# Reshaping a Nanobody Interface on Dual Specificity Protein Phosphatase 23

The target was dual specificity protein phosphatase 23, a member of an enzyme family that removes phosphate groups from proteins. The binder was a nanobody, a single antibody domain that usually grips its target through three loops, CDR1 to CDR3.

Target sequence: MPPVPPHNFSWVEPDLLAGMALPRLPAHYQYLYENGIRHLVTLTEHKPPYHDTCPGITFHRIRIQDFCPPSLEQIKTFLKIVEDATAKREGVAVHCLHGYGRTGTMLACYLVKSRRITGVDAIHEIRQLRHGSIETTEQEKAVIQFHHHIK

Starting binder sequence: QVQLQESGGGLVQPGGSLRLSCSASGSISGFFFLGWYRQALGKQRELVANIDSIGRTMYIDSVKGRFTISRDNAKNMVYLQMNSLKPEDTAVYFCNAELLTNEDDYRIEQYWGQGTQVTVSS

Modelled complex:
């Protein structure tokens, strides 16, 4: 089957970290693998379709209820996955249902740590990179609170 | 159970335009994705465009800037406006709806129309 990019797929860090919507087809996982993704971080309440059909991609689950912010521990878990993958030069894709709210929040937290910027600046930057990112005030607060925690 | 019916296909010269319509027998407001796929002779069916439940759209590179997908939830219609048509766009075009279910893992139930032929030739 030819590879097809998942809906809303884009790189935040080229070849290292991407956001996207729920993968829905075997061809989506093929695309991820062929583009260097070796880790899939699933933020949805349920596992994505065909999640168990791509042995080349390690599945990581960090369940966050829709429209809710991640906890501090969930943010730390996500960033550890990205850090470990980056050390091996392996790509990570993170997703929720549509790739905006929960996905955007985690990606903003990545920017806070990796680029040493404020939560407000990271929210602004991720929204420029991925229009519509971070859907609720509580999600925005989580990014800002994460910055305060690590500074 | 939703049934989908396409219309608006036909023969057109290069550079021309067509508007495909997809009529649904029931409400489309609850579907996770609505989309258009195409299948050229001897080729696999490929995505052309998708629109999600909140109106966000995606297009394959070969049609960006030329094709526009839209939906009208009140009329239960999905549209594909195709401009600047090329011979490479010749295919049977299928309307698709994806329902997201979650009994255990997320699962996609797909609904397809019967297809409408688009032929672009001089």
């Amino acid at each position: 089957m030819p590879p097809v990019p998942p809906h809303n797929f884009s790189w935040v860090e080229p070849d290292l970290l991407a956001g996207m919507a729920l993968p829905r087809l075997p061809a989506h996982y093929q695309y991820l693998y062929e583009n260097g993704i070796r880790h899939l971080v699933t933020l949805t309440e349920h596992k994505p379709p065909y999640h168990d059909t791509c042995p080349g991609i390690t599945f990581h689950r960090i369940r966050i209820q829709d429209f809710c912010p991640p906890s501090l521990e969930q943010i730390k878990t996500f960033l550890k996955i990205v850090e470990d993958a980056t050390a091996k030069r392996e790509g990570v894709a993170v997703h929720c249902l549509h790739g905006y709210g929960r996905t955007g929040t985690m990606l903003a937290c990545y920017l806070v740590k990796s680029r040493r910027i404020t939560g407000v600046d990271a929210i602004h930057e991720i929204r420029q990179l991925r229009h519509g990112s971070i859907e609720t005030t509580e999600q925005e607060k989580a990014v800002i609170q994460f910055h305060h925690h690590i500074k | 159970q939703v049934q989908l019916q396409e219309s608006g296909g036909g023969l057109v010269q290069p550079g021309g335009s067509l508007r495909l319509s997809c009529s649904a027998s029931g409400s489309i407001s609850g579907f996770f994705f609505l989309g258009w796929y195409r299948q050229a002779l001897g080729k696999q069916r490929e995505l052309v465009a998708n629109i999600d439940s909140i109106g966000r759209t995606m297009y394959i590179d070969s049609v960006k800037g030329r094709f526009t997908i839209s939906r009208d939830n009140a009329k239960n219609m999905v549209y594909l406006q195709m401009n600047s048509l090329k011979p490479e766009d010749t295919a049977v075009y299928f309307c698709n709806a994806e329902l997201l279910t979650n009994e255990d893992d997320y699962r996609i139930e797909q609904y397809w129309g019967q297809g409408t032929q688009v032929t672009v030739s001089s």

Both chains were numbered sequentially from their first residue. Every structure, contact and outcome below came from computer prediction; no binding was measured in the laboratory.

The site on the target was mostly loops: Pro5 to His7, Leu22 and Arg24, Thr44 to Pro49 with His51, Leu97 and His98, and Gly132 and Glu135. Tyr100 sat in a helix. It was a mixed surface, with greasy patches beside charged residues. In the starting model, binder CDR1 lay near target Leu22, Arg24 and His98, CDR2 near His7, His98, Tyr100 and Glu135, and CDR3 along the Thr44 to His51 stretch.

Each mutant was built on the best design so far, called the template. Swaps always refer to the binder.

## 1. p.Asp105Leu/p.Tyr106His

Both swaps fell in CDR3. Asp105 packed against target Lys47 and hydrogen-bonded to His51. Tyr106 reached target Leu22, Thr44, His46, Pro48, Pro49 and Leu97, with hydrogen bonds to Glu45 and Lys47.

According to the prediction, p.Asp105Leu/p.Tyr106His made the binder worse at holding the target, and the template stood. The model could not settle on a placement for this mutant, so its contacts were unknown. One plausible reason was that leucine gave up the negative charge beside Lys47, but the swaps were not separated.

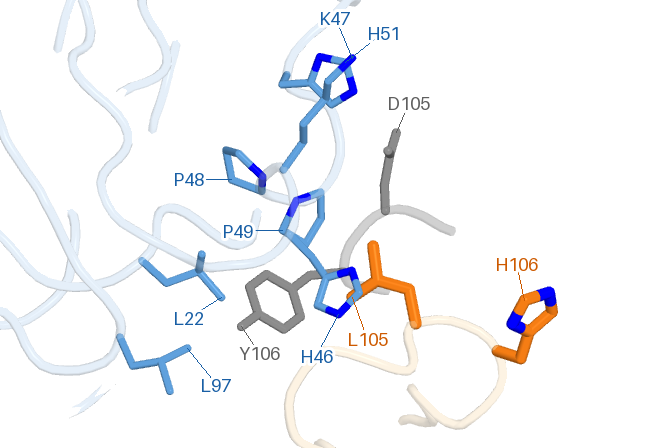
Close-up of p.Asp105Leu/p.Tyr106His laid onto the earlier design's pose, with old side chains gray, new ones orange, and target Leu22, His46, Lys47, Pro48, Pro49, His51 and Leu97 blue. Here and below, any dashes link polar atoms that lie close in one sampled model; the discussion ignores those that don't recur across predictions.

## 2. p.Arg56Gly/p.Glu103Asp

Arg56, in CDR2, packed on target Tyr100 and formed a salt bridge with Glu135. Glu103, in CDR3, had no lasting contact with the target.

Binding to the target was what the model assessed for p.Arg56Gly/p.Glu103Asp, and the mutant was predicted to bind far more strongly than the template. It became the new template.

Gly56 made only slight contact with target His7 and Tyr100, and Asp103 still had no steady partner. Binder Asp52, however, now hydrogen-bonded to both His7 and Tyr100. Glycine's small size may have left room for this, though the pair was never split.

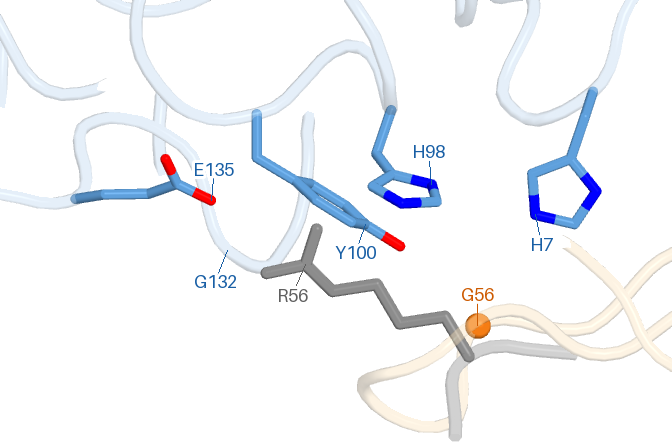
Close-up of p.Arg56Gly with target His7, His98, Tyr100, Gly132 and Glu135.

## 3. p.Ser53Thr/p.Glu98Tyr

Ser53, in CDR2, made at most a glancing contact with target His98. Glu98, in CDR3, packed on target Arg24 and formed a salt bridge with it.

p.Ser53Thr/p.Glu98Tyr, predicted call: far worse. The template was kept. The model gave no trustworthy placement, so no new contacts could be read. Tyrosine carries no negative charge to pair with Arg24, which probably contributed, but the threonine swap was not ruled out.

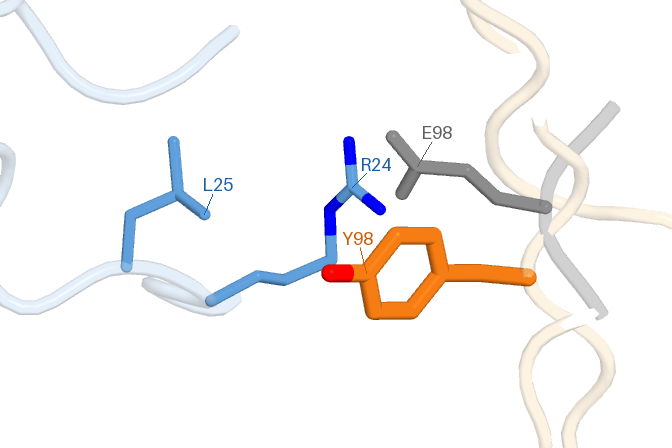
Close-up of p.Glu98Tyr with target Arg24 and Leu25.

## 4. p.Phe33Leu

Phe33, in CDR1, packed on target His7 and Arg24. This swap exchanged an aromatic ring for a smaller greasy side chain.

Mutant p.Phe33Leu, scored against the target: a predicted gain in affinity. It became the new template.

Leu33 packed on the same two target residues, so the contacts alone did not explain the gain. Perhaps the smaller side chain simply fitted better.

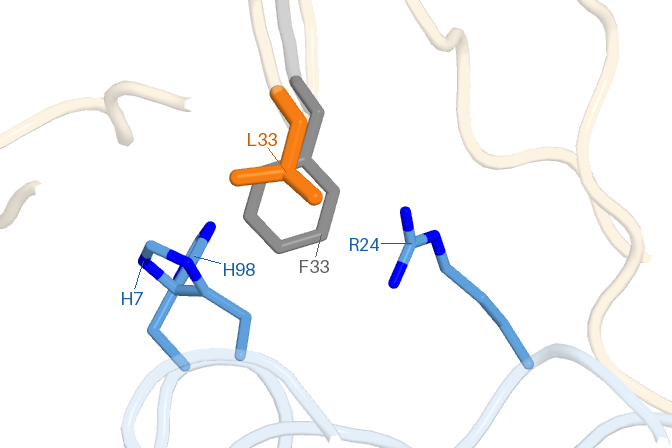
Close-up of p.Phe33Leu with target His7, Arg24 and His98.

## 5. p.Phe32Leu/p.Met58Glu

Phe32, in CDR1, packed on target Leu22, Arg24, Leu97 and His98. Met58, in CDR2, packed on target Pro5 and His7.

According to the prediction, p.Phe32Leu/p.Met58Glu made the binder far worse at holding the target, and the template stayed.

Leu32 kept Arg24 and Leu97 but lost Leu22 and His98. Glu58 hydrogen-bonded to His7 but no longer packed on Pro5, and binder Tyr106 lost its contact with Leu97. The likely cost was greasy and aromatic surface, though the share owed to each swap was unknown.

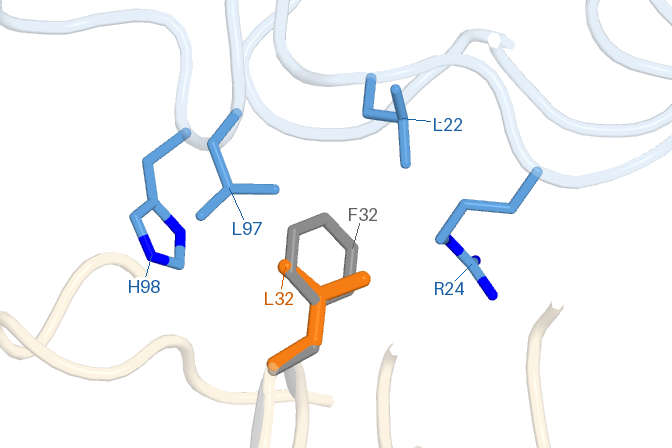
Close-up of p.Phe32Leu with target Leu22, Arg24, Leu97 and His98.

## 6. p.Asp105Glu/p.Tyr106Asp

This mutant returned to the CDR3 pair. Asp105 again held target Lys47 and His51, while Tyr106 packed on Leu22, Thr44, His46, Pro49 and Leu97 and kept a backbone hydrogen bond with Lys47.

Binding to the target was assessed for p.Asp105Glu/p.Tyr106Asp, and the mutant was predicted to bind far less strongly than the template, which was retained.

Glu105 kept only a marginal touch on His46, and Asp106 packed on His46 alone. Aspartate, small and charged, probably could not replace a tyrosine ring among greasy neighbors. The extra length at 105 may also have mattered.

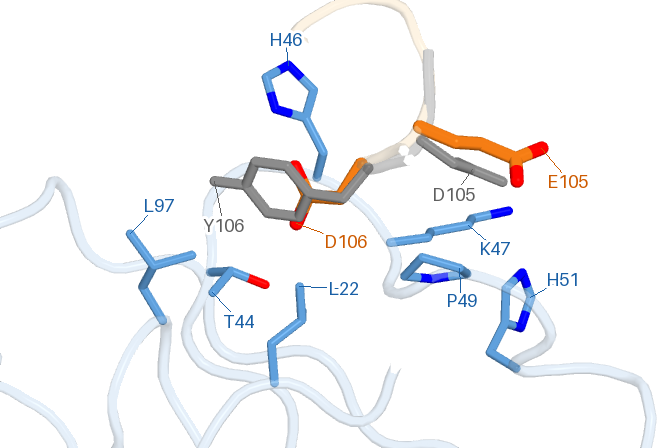
Close-up of p.Asp105Glu/p.Tyr106Asp with target Leu22, Thr44, His46, Lys47, Pro49, His51 and Leu97.

## 7. p.Ile54Arg/p.Asp103Gly

Ile54, in CDR2, packed on target Tyr100. Asp103, in CDR3, had no steady contact with the target.

p.Ile54Arg/p.Asp103Gly, predicted call: better. It became the new template.

Arg54 still packed on Tyr100, and added a hydrogen bond to the backbone of Gly132 and a salt bridge with Glu135. The backbone of Gly103 hydrogen-bonded to His46, replacing a similar bond from binder Asp104. The new charge pairing with Glu135 was a reasonable explanation, but glycine's share was not isolated.

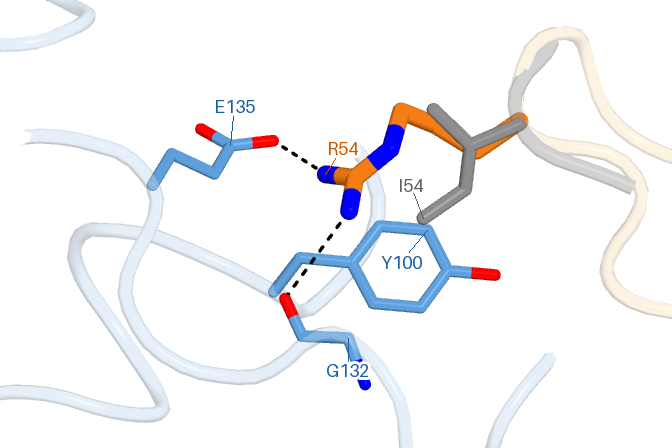
Close-up of p.Ile54Arg with target Tyr100, Gly132 and Glu135.

## 8. p.Leu33Phe

This swap put phenylalanine back at position 33, now in the company of Arg54 and Gly103. Leu33 packed on target His7 and Arg24.

Mutant p.Leu33Phe, scored against the target: a predicted loss in affinity. The template was unchanged.

Phe33 touched the same two residues, but binder Arg54 lost its hydrogen bond to the backbone of Gly132. The bulkier ring may have fitted less well, in line with the earlier swap in the other direction.

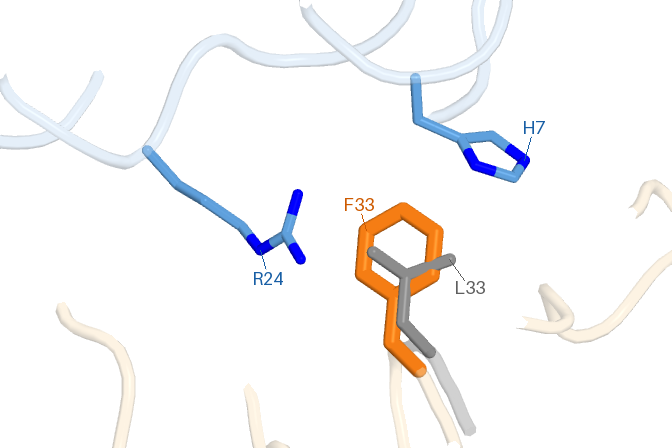
Close-up of p.Leu33Phe with target His7 and Arg24.

## 9. p.Asn50Glu

Asn50, at the edge of CDR2, only grazed target His7 and Arg24. Glutamate brought a negative charge close to both.

According to the prediction, p.Asn50Glu made the binder about as good at holding the target as before, so the template was kept.

Glu50 packed on His7, hydrogen-bonded to it, and formed a salt bridge with Arg24, while binder Met58 lost its packing on His7. Arg24 was already paired with binder Glu98, so a second negative charge may have added little.

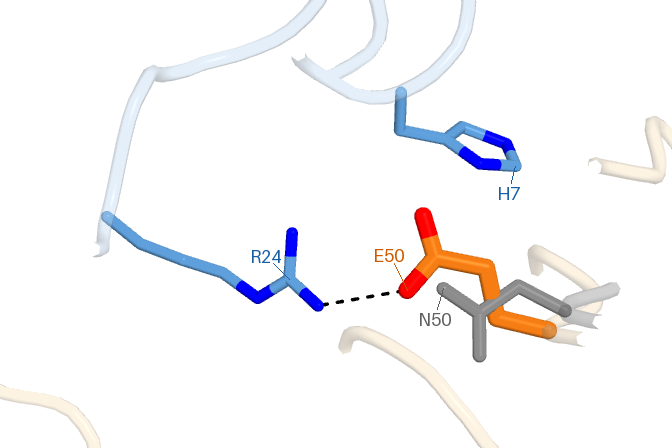
Close-up of p.Asn50Glu with target His7 and Arg24.

## 10. p.Arg54Val/p.Glu98Gln

Arg54 packed on target Tyr100, bonded to the backbone of Gly132 and paired with Glu135. Glu98 packed on target Arg24 and paired with it. Both swaps removed a charge.

Binding to the target was assessed for p.Arg54Val/p.Glu98Gln, and the mutant was predicted to bind less strongly than the template, which stayed in place.

Val54 kept only the packing on Tyr100, and Gln98 kept a hydrogen bond to Arg24. Binder Ser53 gained a hydrogen bond to His98. The loss of two salt bridges was the likely reason, with the shares unresolved.

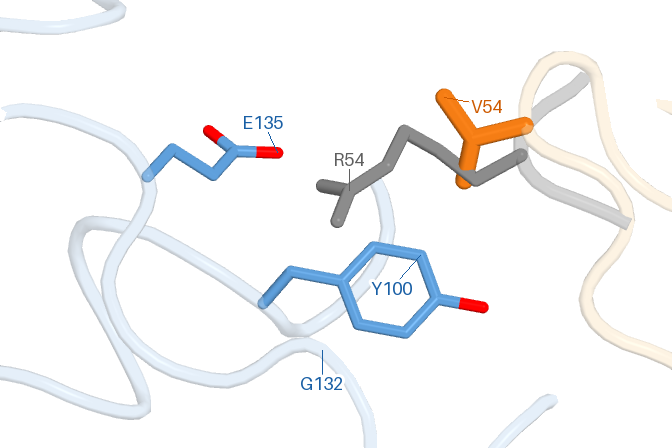
Close-up of p.Arg54Val with target Tyr100, Gly132 and Glu135.

## 11. p.Met58Gln/p.Arg107Lys

Met58 packed on target Pro5 and His7. Arg107, in CDR3, made only light contact with target Pro49.

p.Met58Gln/p.Arg107Lys, predicted call: no real difference. The template was not replaced.

Gln58 packed on His7 and hydrogen-bonded to the backbone of Pro5, while Lys107 touched Pro49 as lightly as arginine had. The new polar contact may have made up for the lost greasy one.

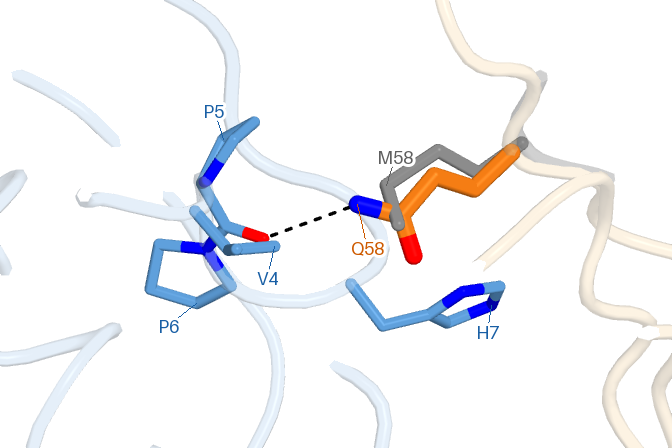
Close-up of p.Met58Gln with target Val4, Pro5, Pro6 and His7.

## 12. p.Leu33Phe/p.Met58Tyr

Leu33 packed on target His7 and Arg24, and Met58 on Pro5 and His7. Both swaps introduced aromatic rings.

Mutant p.Leu33Phe/p.Met58Tyr, scored against the target: a predicted loss in affinity. The template held.

Phe33 kept both of its contacts, but Tyr58 kept only Pro5. Arg54 lost its bond to Gly132, while Ser53 gained one to His98. Since p.Leu33Phe alone had also been predicted worse, bulk at position 33 may explain much of this, and the effect of Tyr58 stayed unclear.

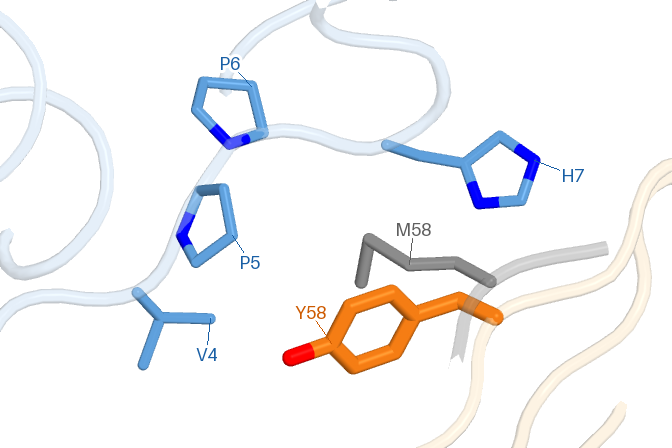
Close-up of p.Met58Tyr with target Val4, Pro5, Pro6 and His7.

## 13. p.Tyr106Pro/p.Ile108Pro

Tyr106 packed on target Leu22, Thr44, His46, Pro49 and Leu97, with hydrogen bonds to Glu45 and Lys47. Ile108, also in CDR3, packed on target Arg24.

According to the prediction, p.Tyr106Pro/p.Ile108Pro made the binder far worse at holding the target. The template remained.

Pro106 packed only on His46, and Pro108 moved to Pro49. Binder Leu33, Arg54 and Asp105 each lost a contact as well. Proline is smaller than tyrosine and has no aromatic ring, which probably left much of the patch uncovered.

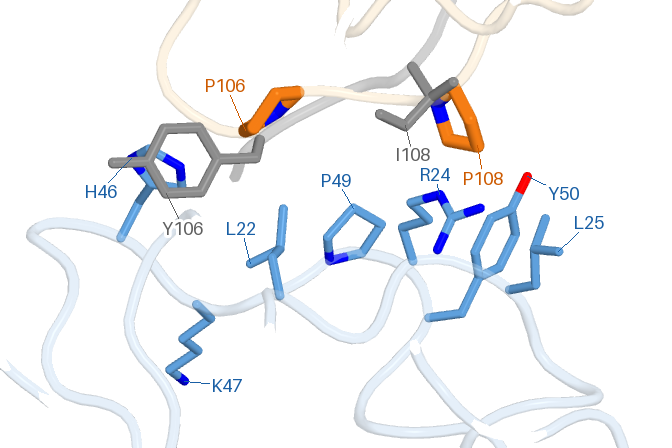
Close-up of p.Tyr106Pro/p.Ile108Pro with target Leu22, Arg24, Leu25, His46, Lys47, Pro49 and Tyr50.

## 14. p.Tyr106Arg

Here position 106 changed alone, with tyrosine's broad set of target contacts at stake. Arginine was long enough to reach, but charged.

Binding to the target was assessed for p.Tyr106Arg, and the mutant was predicted to bind less strongly than the template, which was kept.

Arg106 packed only on His46. Binder Asp105 lost both Lys47 and His51, although the backbone of Asp104 gained a bond to His46. A charged side chain was probably a poor match for Leu22, Pro49 and Leu97.

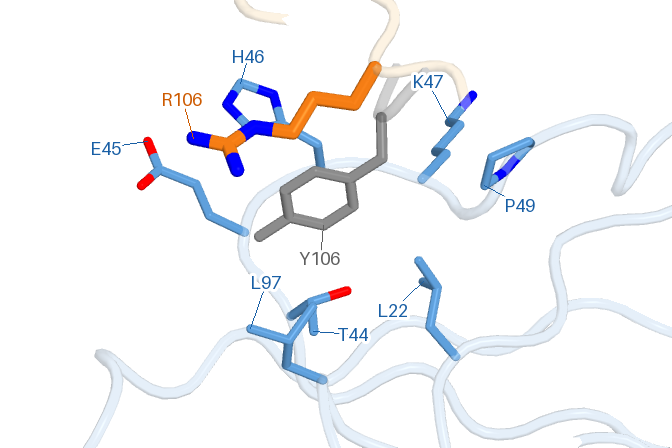
Close-up of p.Tyr106Arg with target Leu22, Thr44, Glu45, His46, Lys47, Pro49 and Leu97.

## 15. p.Asn50Leu/p.Tyr106Ser

Asn50 grazed target His7 and Arg24, and Tyr106 again held its wide patch.

p.Asn50Leu/p.Tyr106Ser, predicted call: worse. The template was not replaced.

Leu50 made the same light contacts as asparagine. Ser106 kept the backbone bond with Lys47 and packed on Pro49, but lost the rest. Serine was probably too small to fill tyrosine's place.

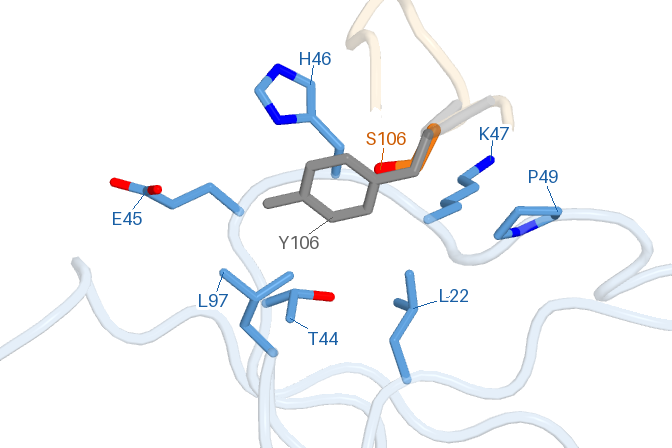
Close-up of p.Tyr106Ser with target Leu22, Thr44, Glu45, His46, Lys47, Pro49 and Leu97.

## The final design

The best design overall was the template from p.Ile54Arg/p.Asp103Gly. It differed from the start by p.Phe33Leu/p.Ile54Arg/p.Arg56Gly/p.Glu103Gly and was predicted to bind far more strongly.

Final binder sequence: QVQLQESGGGLVQPGGSLRLSCSASGSISGFFLLGWYRQALGKQRELVANIDSRGGTMYIDSVKGRFTISRDNAKNMVYLQMNSLKPEDTAVYFCNAELLTNGDDYRIEQYWGQGTQVTVSS

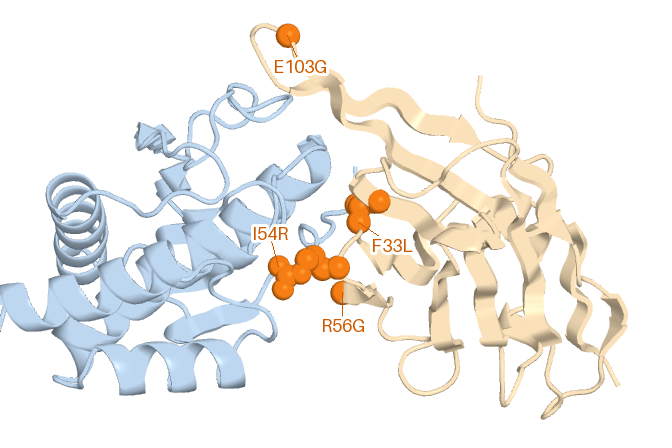
The whole final complex, with the target pale blue, the binder pale orange, and the side chains that differ from the start shown as orange spheres.

## What this target wanted from a binder

The predictions most consistently favored tyrosine at position 106, where a large aromatic side chain covered target Leu22, Thr44, His46, Pro49 and Leu97. Histidine, aspartate, proline, arginine and serine all fared worse there, though only arginine was tried alone.

Charge matching came next. Glutamate at 98 suited target Arg24, and arginine at 54 suited Glu135; mutants lacking either charge fared worse, always with a second swap present. Aspartate at 105, beside Lys47 and His51, looked worth keeping, but it was only ever changed together with Tyr106.

In CDR1, leucine beat phenylalanine at 33 in both directions, so moderate bulk was favored there. Phenylalanine at 32 appeared useful, on weaker evidence. In CDR2, glycine at 56 came with a large predicted gain and new contacts from Asp52, but it arrived alongside a CDR3 swap. Position 58 accepted methionine or glutamine, while position 50 tolerated glutamate without benefit.

The predictions advised against small or charged replacements at 106, loss of charge at 54 or 98, and extra bulk at 33. They also showed that an added contact, even a salt bridge, did not guarantee a better binder.